Replacements in a minibinder against a PadR family protein

The target was a protein containing the N-terminal domain of a PadR transcription regulator. Its site combined a helical surface with neighbouring loops and basic strands.

Target sequence: MEDKLLRKLFLGFIQIHILHHAKEHPIFGAWMLEELREHGYTISPGTLYPILHSMENDGLLNKEDRNVAGKIRKYYTATEKGQDVLVEARKKAYELFKEIKD

Starting binder, 82 residues: SKEFFAELILQLVKDVENGEITLDEFKLYLSELFDDGETADFDEKDLKEVYEEVIKNVDPNLKEIIKIIAEEFKKKIEELNQ

Structure prediction before any mutation:
Amino acid sequence: MEDKLLRKLFLGFIQIHILHHAKEHPIFGAWMLEELREHGYTISPGTLYPILHSMENDGLLNKEDRNVAGKIRKYYTATEKGQDVLVEARKKAYELFKEIKD
Amino acid sequence: SKEFFAELILQLVKDVENGEITLDEFKLYLSELFDDGETADFDEKDLKEVYEEVIKNVDPNLKEIIKIIAEEFKKKIEELNQ
């Protein structure tokens, strides 16, 4: 995507997707990349991992250790702050959609 | 899946080739790909198959990147055998 505005908007939408899924269940980077592909976002790990790190640093995500098949793996979950941000983001997204639909 | 994991590593190689990330960031994000849940059920055979797929698709002139990839796979295979 070459347009700066669309790039900024899509990176923002991606963060909302991350919060949504991280609220519902623990997520990991590769899973999120596949999920985003299904929604028409093709981004690389070199773009997604910095976003995940930034969201953790901002207090929106927690990184957790999980034992999966006898090995420790790193997962992300939404914090209480992250969930509050998601609630506000949903409200704004719904209002925006109603304003600009069709 | 093993094909998707190989694809992600190759995307990360392109990220460093294009200058979008540094070599240090490549090392970090490669390690993070292995530490997330996508490889949770991979055995040694699975890791070797992914390694072969990745290496056949990396420019052989990218010596340092190939070395980093080889070292990380070796490390993870050794961890499986503990």

The binder's first helix lay across target Ala30, Leu33, Arg37 and Pro45. Its second helix covered target Tyr49 and His53, and the following loop reached target Arg73. All structures and binding outcomes here were predicted by computation, and none came from an assay.

Round 1 tried Y29Q+T39W, which our model estimated to diminish binding greatly. Binder Tyr29 had rested against target Gly46, Tyr49, Pro50 and His53, while binder Thr39 hydrogen-bonded to target Arg73. The variant could not be placed reliably. Either losing the ring or crowding the loop may have been responsible.

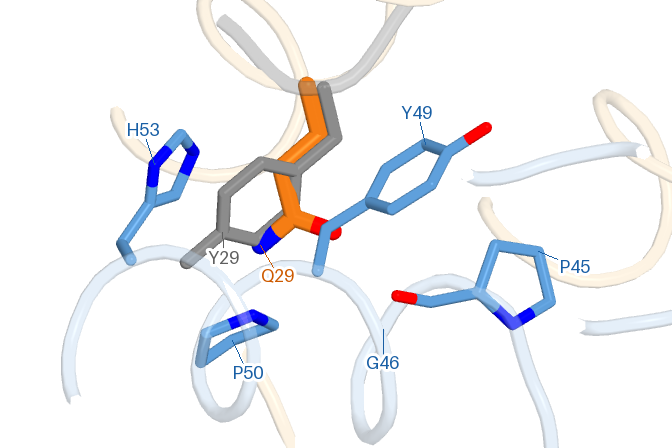
Y29Q, with the old side chain in gray, the new one in orange, and target Gly46, Tyr49, Pro50 and His53 in blue. Dashes in these pictures mark polar contacts in a single prediction; the text follows the consensus of the predictions, so the two can differ.

Note on round 2, F5L+L23K: predicted binding went down. Neither position made steady target contact before or after, yet binder Phe4 lost target Leu33 and Arg37, and binder Phe34 lost its backbone bond to target Arg73. A new salt bridge from binder Asp41 to that arginine did not compensate. The binder's own packing may have suffered.

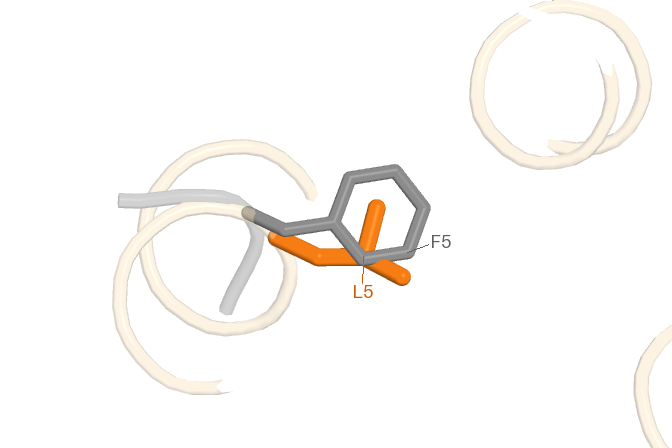
F5L, with no target residue near enough to draw.

In a word, the prediction for round 3, L8W+E32L+G37H, was worse, and by a wide margin. Binder Leu8 had nestled among target Ala30, Leu33 and Pro45, binder Glu32 had hydrogen-bonded to target His53, and loop Gly37 had only grazed the target. No dependable complex emerged. Excess bulk, a lost polar partner and reduced loop flexibility were all plausible causes.

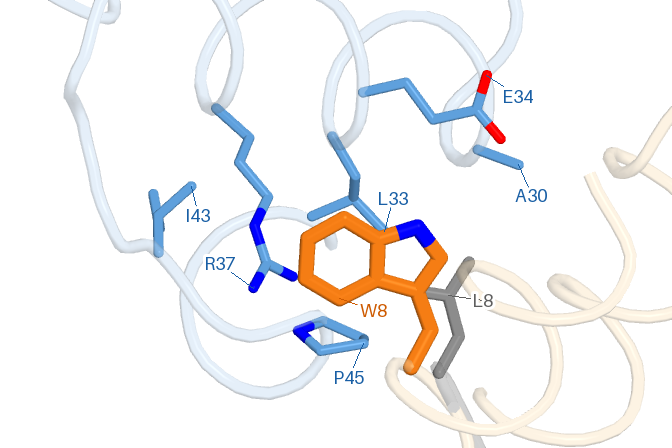
L8W beside target Ala30, Leu33 and Pro45.

In round 4, our model estimated that Q11M+A40E+L80A left binding about the same. Binder residue 11 shifted from target Pro45 to Ser44, and residue 40 traded packing on target Val68 for a salt bridge with Arg73. Shortening binder Leu80 removed its contact with target Lys71, and binder Phe34 and Thr39 lost their bonds to target Arg73. Gains and losses may have cancelled, and the variant was not kept.

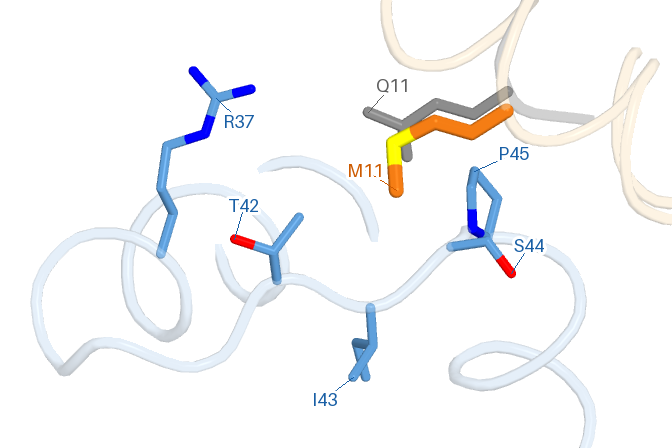
Q11M near target Thr42, Ser44 and Pro45.

Note on round 5, F4I+L8V: expected binding fell sharply. These two first-helix residues had together covered target Ala30, Leu33, Glu34, Arg37 and Pro45. The variant had no trustworthy placement, but smaller, beta-branched side chains would probably reach less of that patch and suit a helix less well.

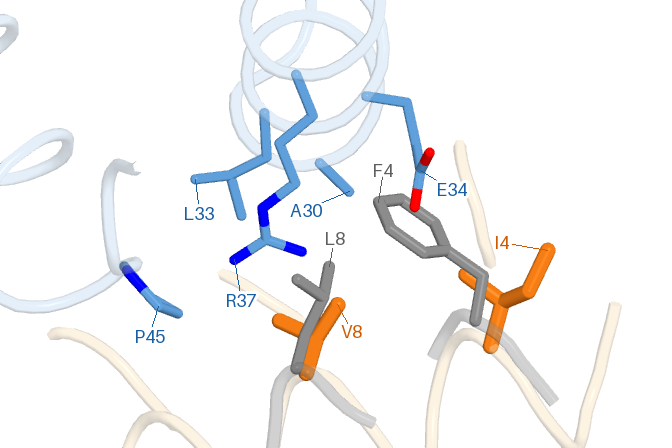
F4I+L8V opposite target Ala30, Leu33, Arg37 and Pro45.

My one-word summary of round 6, D35R+D36S, was worse, with a large predicted loss. Binder Asp35 had paired backbone to backbone with target Lys74. Binder Asp36 had touched target Phe28 and hydrogen-bonded to Tyr49 and the backbone of Gly29 and Ala30. The new geometry was uncertain. Serine may have been unable to sustain that network, and arginine may have been repelled by the basic strand.

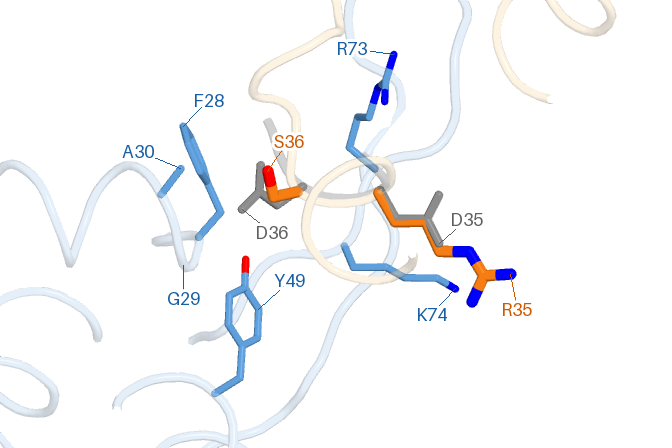
D35R+D36S laid onto the earlier design's pose, with target Gly29, Ala30, Tyr49 and Lys74.

For round 7, our model estimated that L8F+D15E made little difference to binding. Binder Phe8 kept leucine's partners and added target Glu34, while binder Glu15 preserved the hydrogen bonds to target Ser44 and the Gly46 backbone. Binder Phe4 and Ile21 each lost some packing. Similar chemistry in a somewhat larger side chain seemed tolerable, but the starting sequence remained the working design.

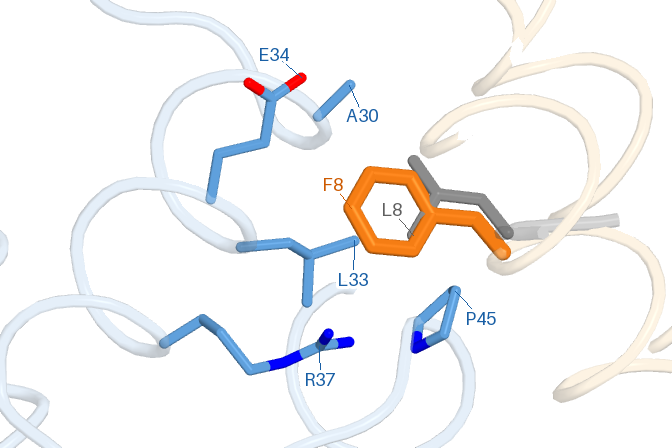
L8F among target Ala30, Leu33, Glu34 and Pro45.

Note on round 8, E32Q+F34Y+D35W: computed binding went far down. Binder Glu32 had engaged target Tyr49 and His53, while the backbones of binder Phe34 and Asp35 had bonded to target Arg73 and Lys74. The model found no convincing arrangement. Removing acids and adding bulk at the end of the second helix may have spoiled its fit to the basic strand.

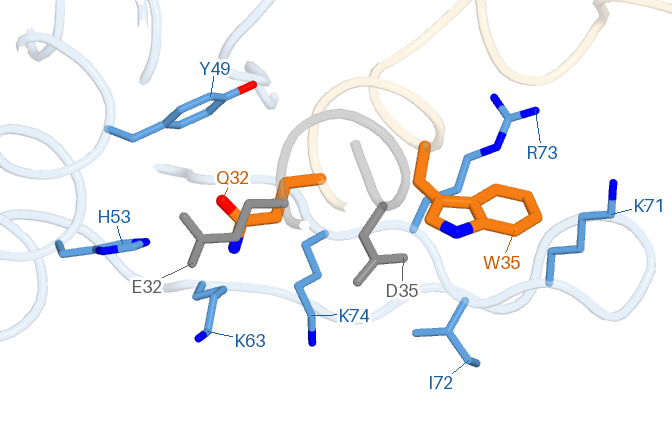
E32Q+D35W near target Tyr49, His53, Arg73 and Lys74.

Summed up in a word, the prediction for round 9, Q11M+E20K, was better. Binder Met11 touched target Ser44 as well as Pro45. In the loop after the first helix, Glu20 had lacked a steady partner, whereas Lys20 hydrogen-bonded to target Ser44 and Thr47 and lay against the latter, despite the like charge of target Arg7 nearby. Since Q11M had also appeared in a neutral round, lysine's reach was a plausible contributor, though untested alone. Both replacements entered the working design.

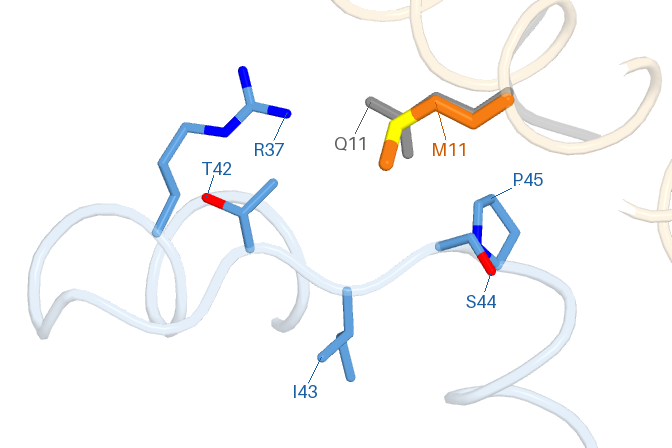
Q11M alongside target Thr42, Ser44 and Pro45.

Our model estimated that round 10, L28E+E38V+T39G, diminished binding severely. Binder residue 28 still only brushed target His53, and binder Val38 kept contact with target Ala30 while removing an acid near Glu34. Binder Gly39, however, lost threonine's bond to target Arg73, and the backbone bonds from binder Phe34 and Asp35 to that strand vanished. Glycine may have loosened the whole segment.

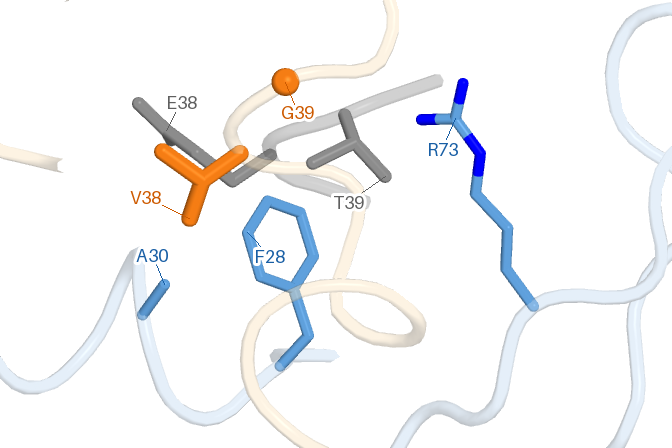
E38V+T39G with target Phe28, Ala30 and Arg73.

Note on round 11, F5L+T39G+K76I: modelled binding went down. Binder positions 5 and 76 had no steady target partner in either form. Target Arg73 again lost its bonds to binder residues 34 and 39, and binder Leu8 slipped off target Ala30. This fitted a role for Thr39 in holding the loop, although F5L had also featured in an earlier loss.

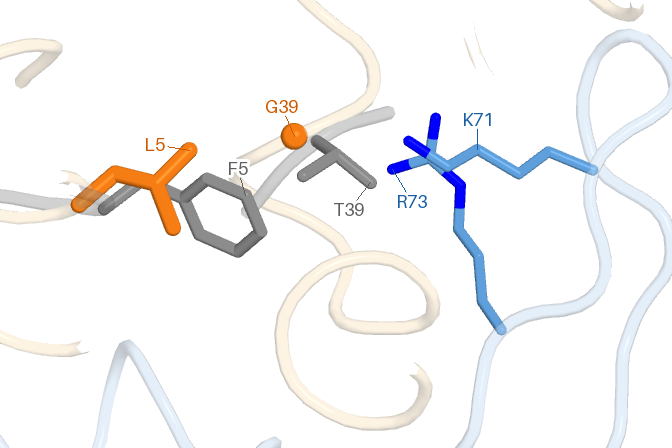
F5L+T39G with target Lys71 and Arg73.

The word for round 12, L28Q+A40E+K76I, was better, as far as the prediction went. Binder Ile76, in the fourth helix, now leaned on target Lys71, and binder Gln28 remained marginal at target His53. Binder Glu40 gave up alanine's contact with target Val68 without finding a steady substitute. Elsewhere, binder Glu32 gained a salt bridge to target Lys74, though binder Asp15 and Lys20 lost some hydrogen bonding. A more negative surface may have suited the basic strands. All three replacements were carried forward.

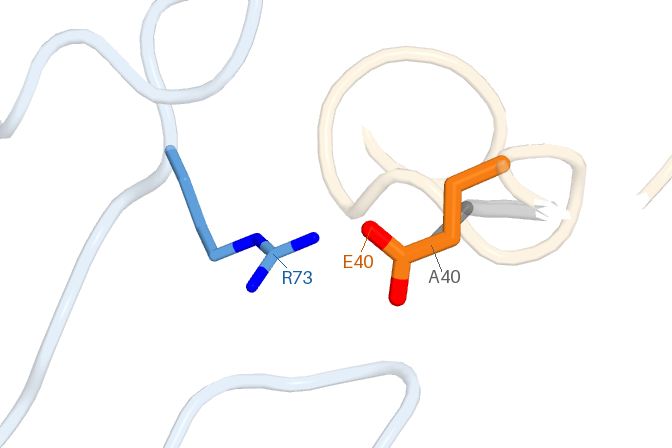
A40E near target Arg73, with the old binder laid onto the new pose.

In round 13, our model estimated that E7W+D15F greatly weakened binding. On the first helix, Glu7 had formed a salt bridge with target Arg37, and Asp15 a hydrogen bond with target Ser44. The variant's position was unresolved, but bulky aromatic rings probably could not stand in for either acid.

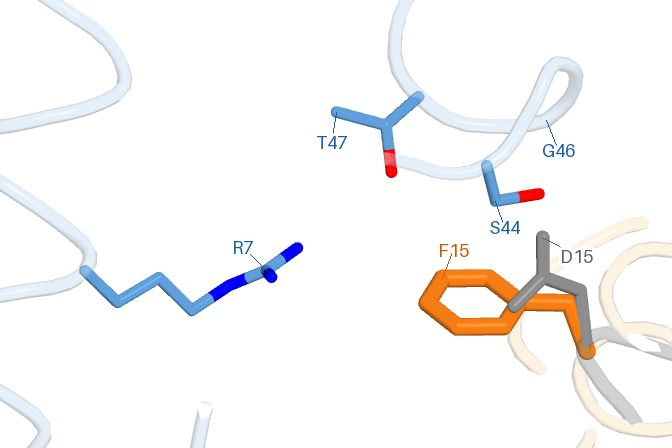
D15F laid onto the earlier design's pose, with target Arg7, Ser44, Gly46 and Thr47.

Note on round 14, K14N+E38V+I55V: predicted binding went up. Binder positions 14 and 55 made no steady target contact before or after. Binder Val38 only skimmed target Ala30, but it removed a negative charge beside target Glu34. New contacts joined binder Leu33 to target Tyr49, the binder Asp35 backbone to target Arg73, and binder Glu79 to target Lys71. Relief of repulsion may have helped, a benefit perhaps outweighed in round 10 by the accompanying replacements. This became the working design.

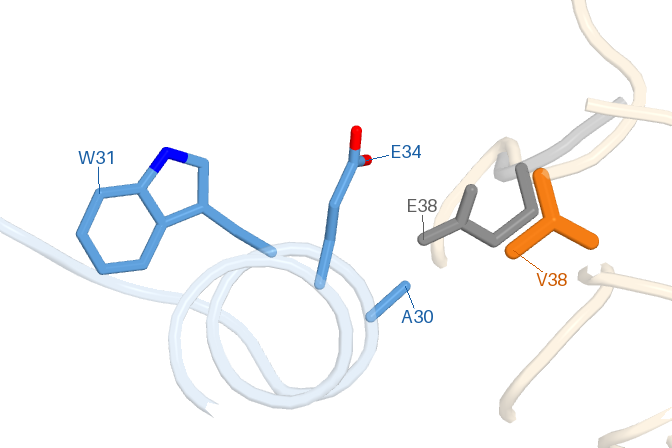
E38V beside target Ala30, Trp31 and Glu34.

In one word, round 15, K20E+E40A+I76K, was worse, and the computed drop was large. All three restored starting residues. Binder Glu20 lost lysine's hold on target Thr47, and binder Ala40 lost the salt bridge with target Arg73 that Glu40 had by then formed. Binder Lys76 gave up a faint contact with target Lys71, and the bridge from binder Glu32 to target Lys74 also broke. The result supported the removed residues as a group, without separating their shares.

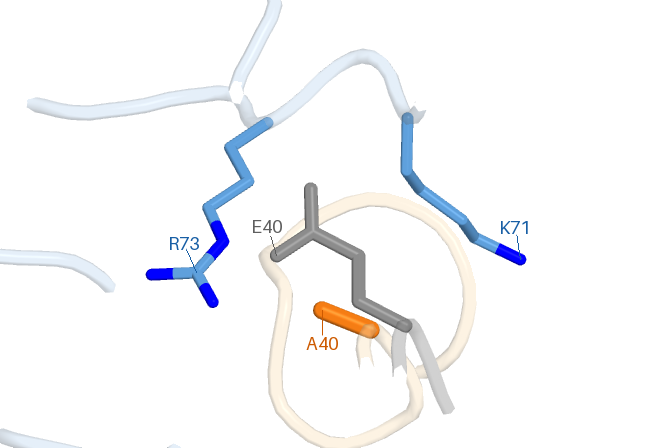
E40A near target Lys71 and Arg73, with the old binder laid onto the new pose.

Our model estimated that round 16, K20N+Y29S, diminished binding. Binder Asn20 no longer reached target Thr47, and binder Ser29 barely met the surface around target Gly46 and Tyr49 that tyrosine had covered. The binder Asp35 backbone also let go of target Arg73. Both new side chains seemed too short for their sites.

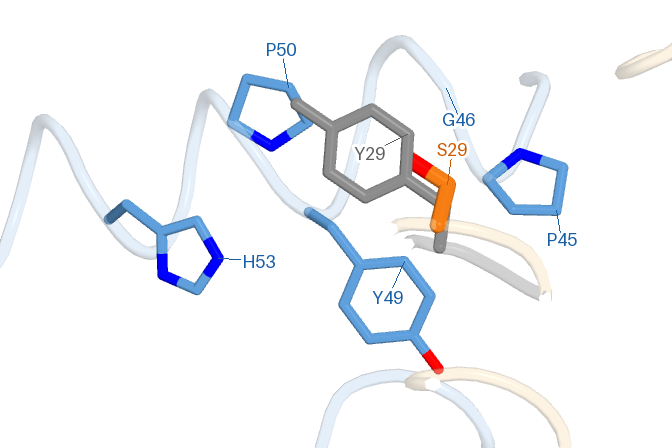
Y29S facing target Pro45, Gly46, Tyr49 and Pro50.

The best design was the one from round 14, carrying Q11M+K14N+E20K+L28Q+E38V+A40E+I55V+K76I. It was predicted to bind far better than the start, with a confidently modelled interface.

Final sequence: SKEFFAELILMLVNDVENGKITLDEFKQYLSELFDDGVTEDFDEKDLKEVYEEVVKNVDPNLKEIIKIIAEEFKKIIEELNQ

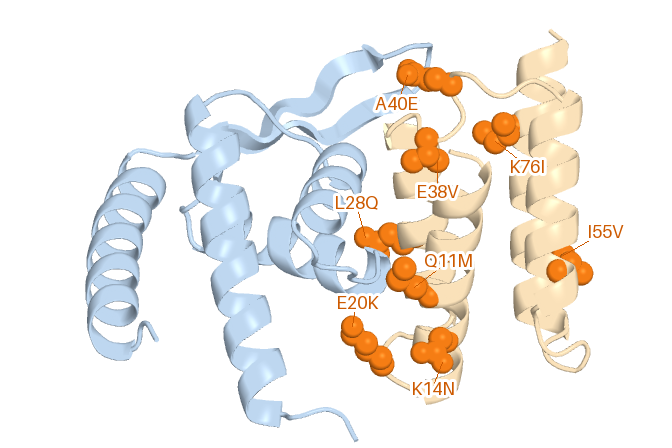
The whole final complex, with the target in pale blue, the binder in pale orange and side chains that differ from the start as orange spheres.

Against target Leu33 and Pro45, the predictions favored substantial hydrophobic side chains on the binder's first helix: Phe4, Leu12, and leucine or phenylalanine at position 8. Acids flanked them, at position 7 for target Arg37 and position 15 for target Ser44. Binder Met11 and Lys20 extended the interface toward target Thr42 and Thr47. On the second helix, the favored designs kept aromatic Tyr29 and nonpolar Leu33 against target Tyr49, and Asp36 bonded to the backbone of target Gly29 and Ala30.

Facing target Lys71, Arg73 and Lys74, the predictions favored acids, supplied by binder Glu79, Glu40 and Glu32, together with Thr39 and uncharged residues at binder positions 38 and 76. They disfavored variants that shrank binder residues 4, 8, 29 or 36, put tryptophan at 8, swapped interface acids for aromatic rings, placed glycine or tryptophan at 39, or altered Phe5 and Leu23 away from the interface. Because every round combined replacements, each single-position preference remained an inference.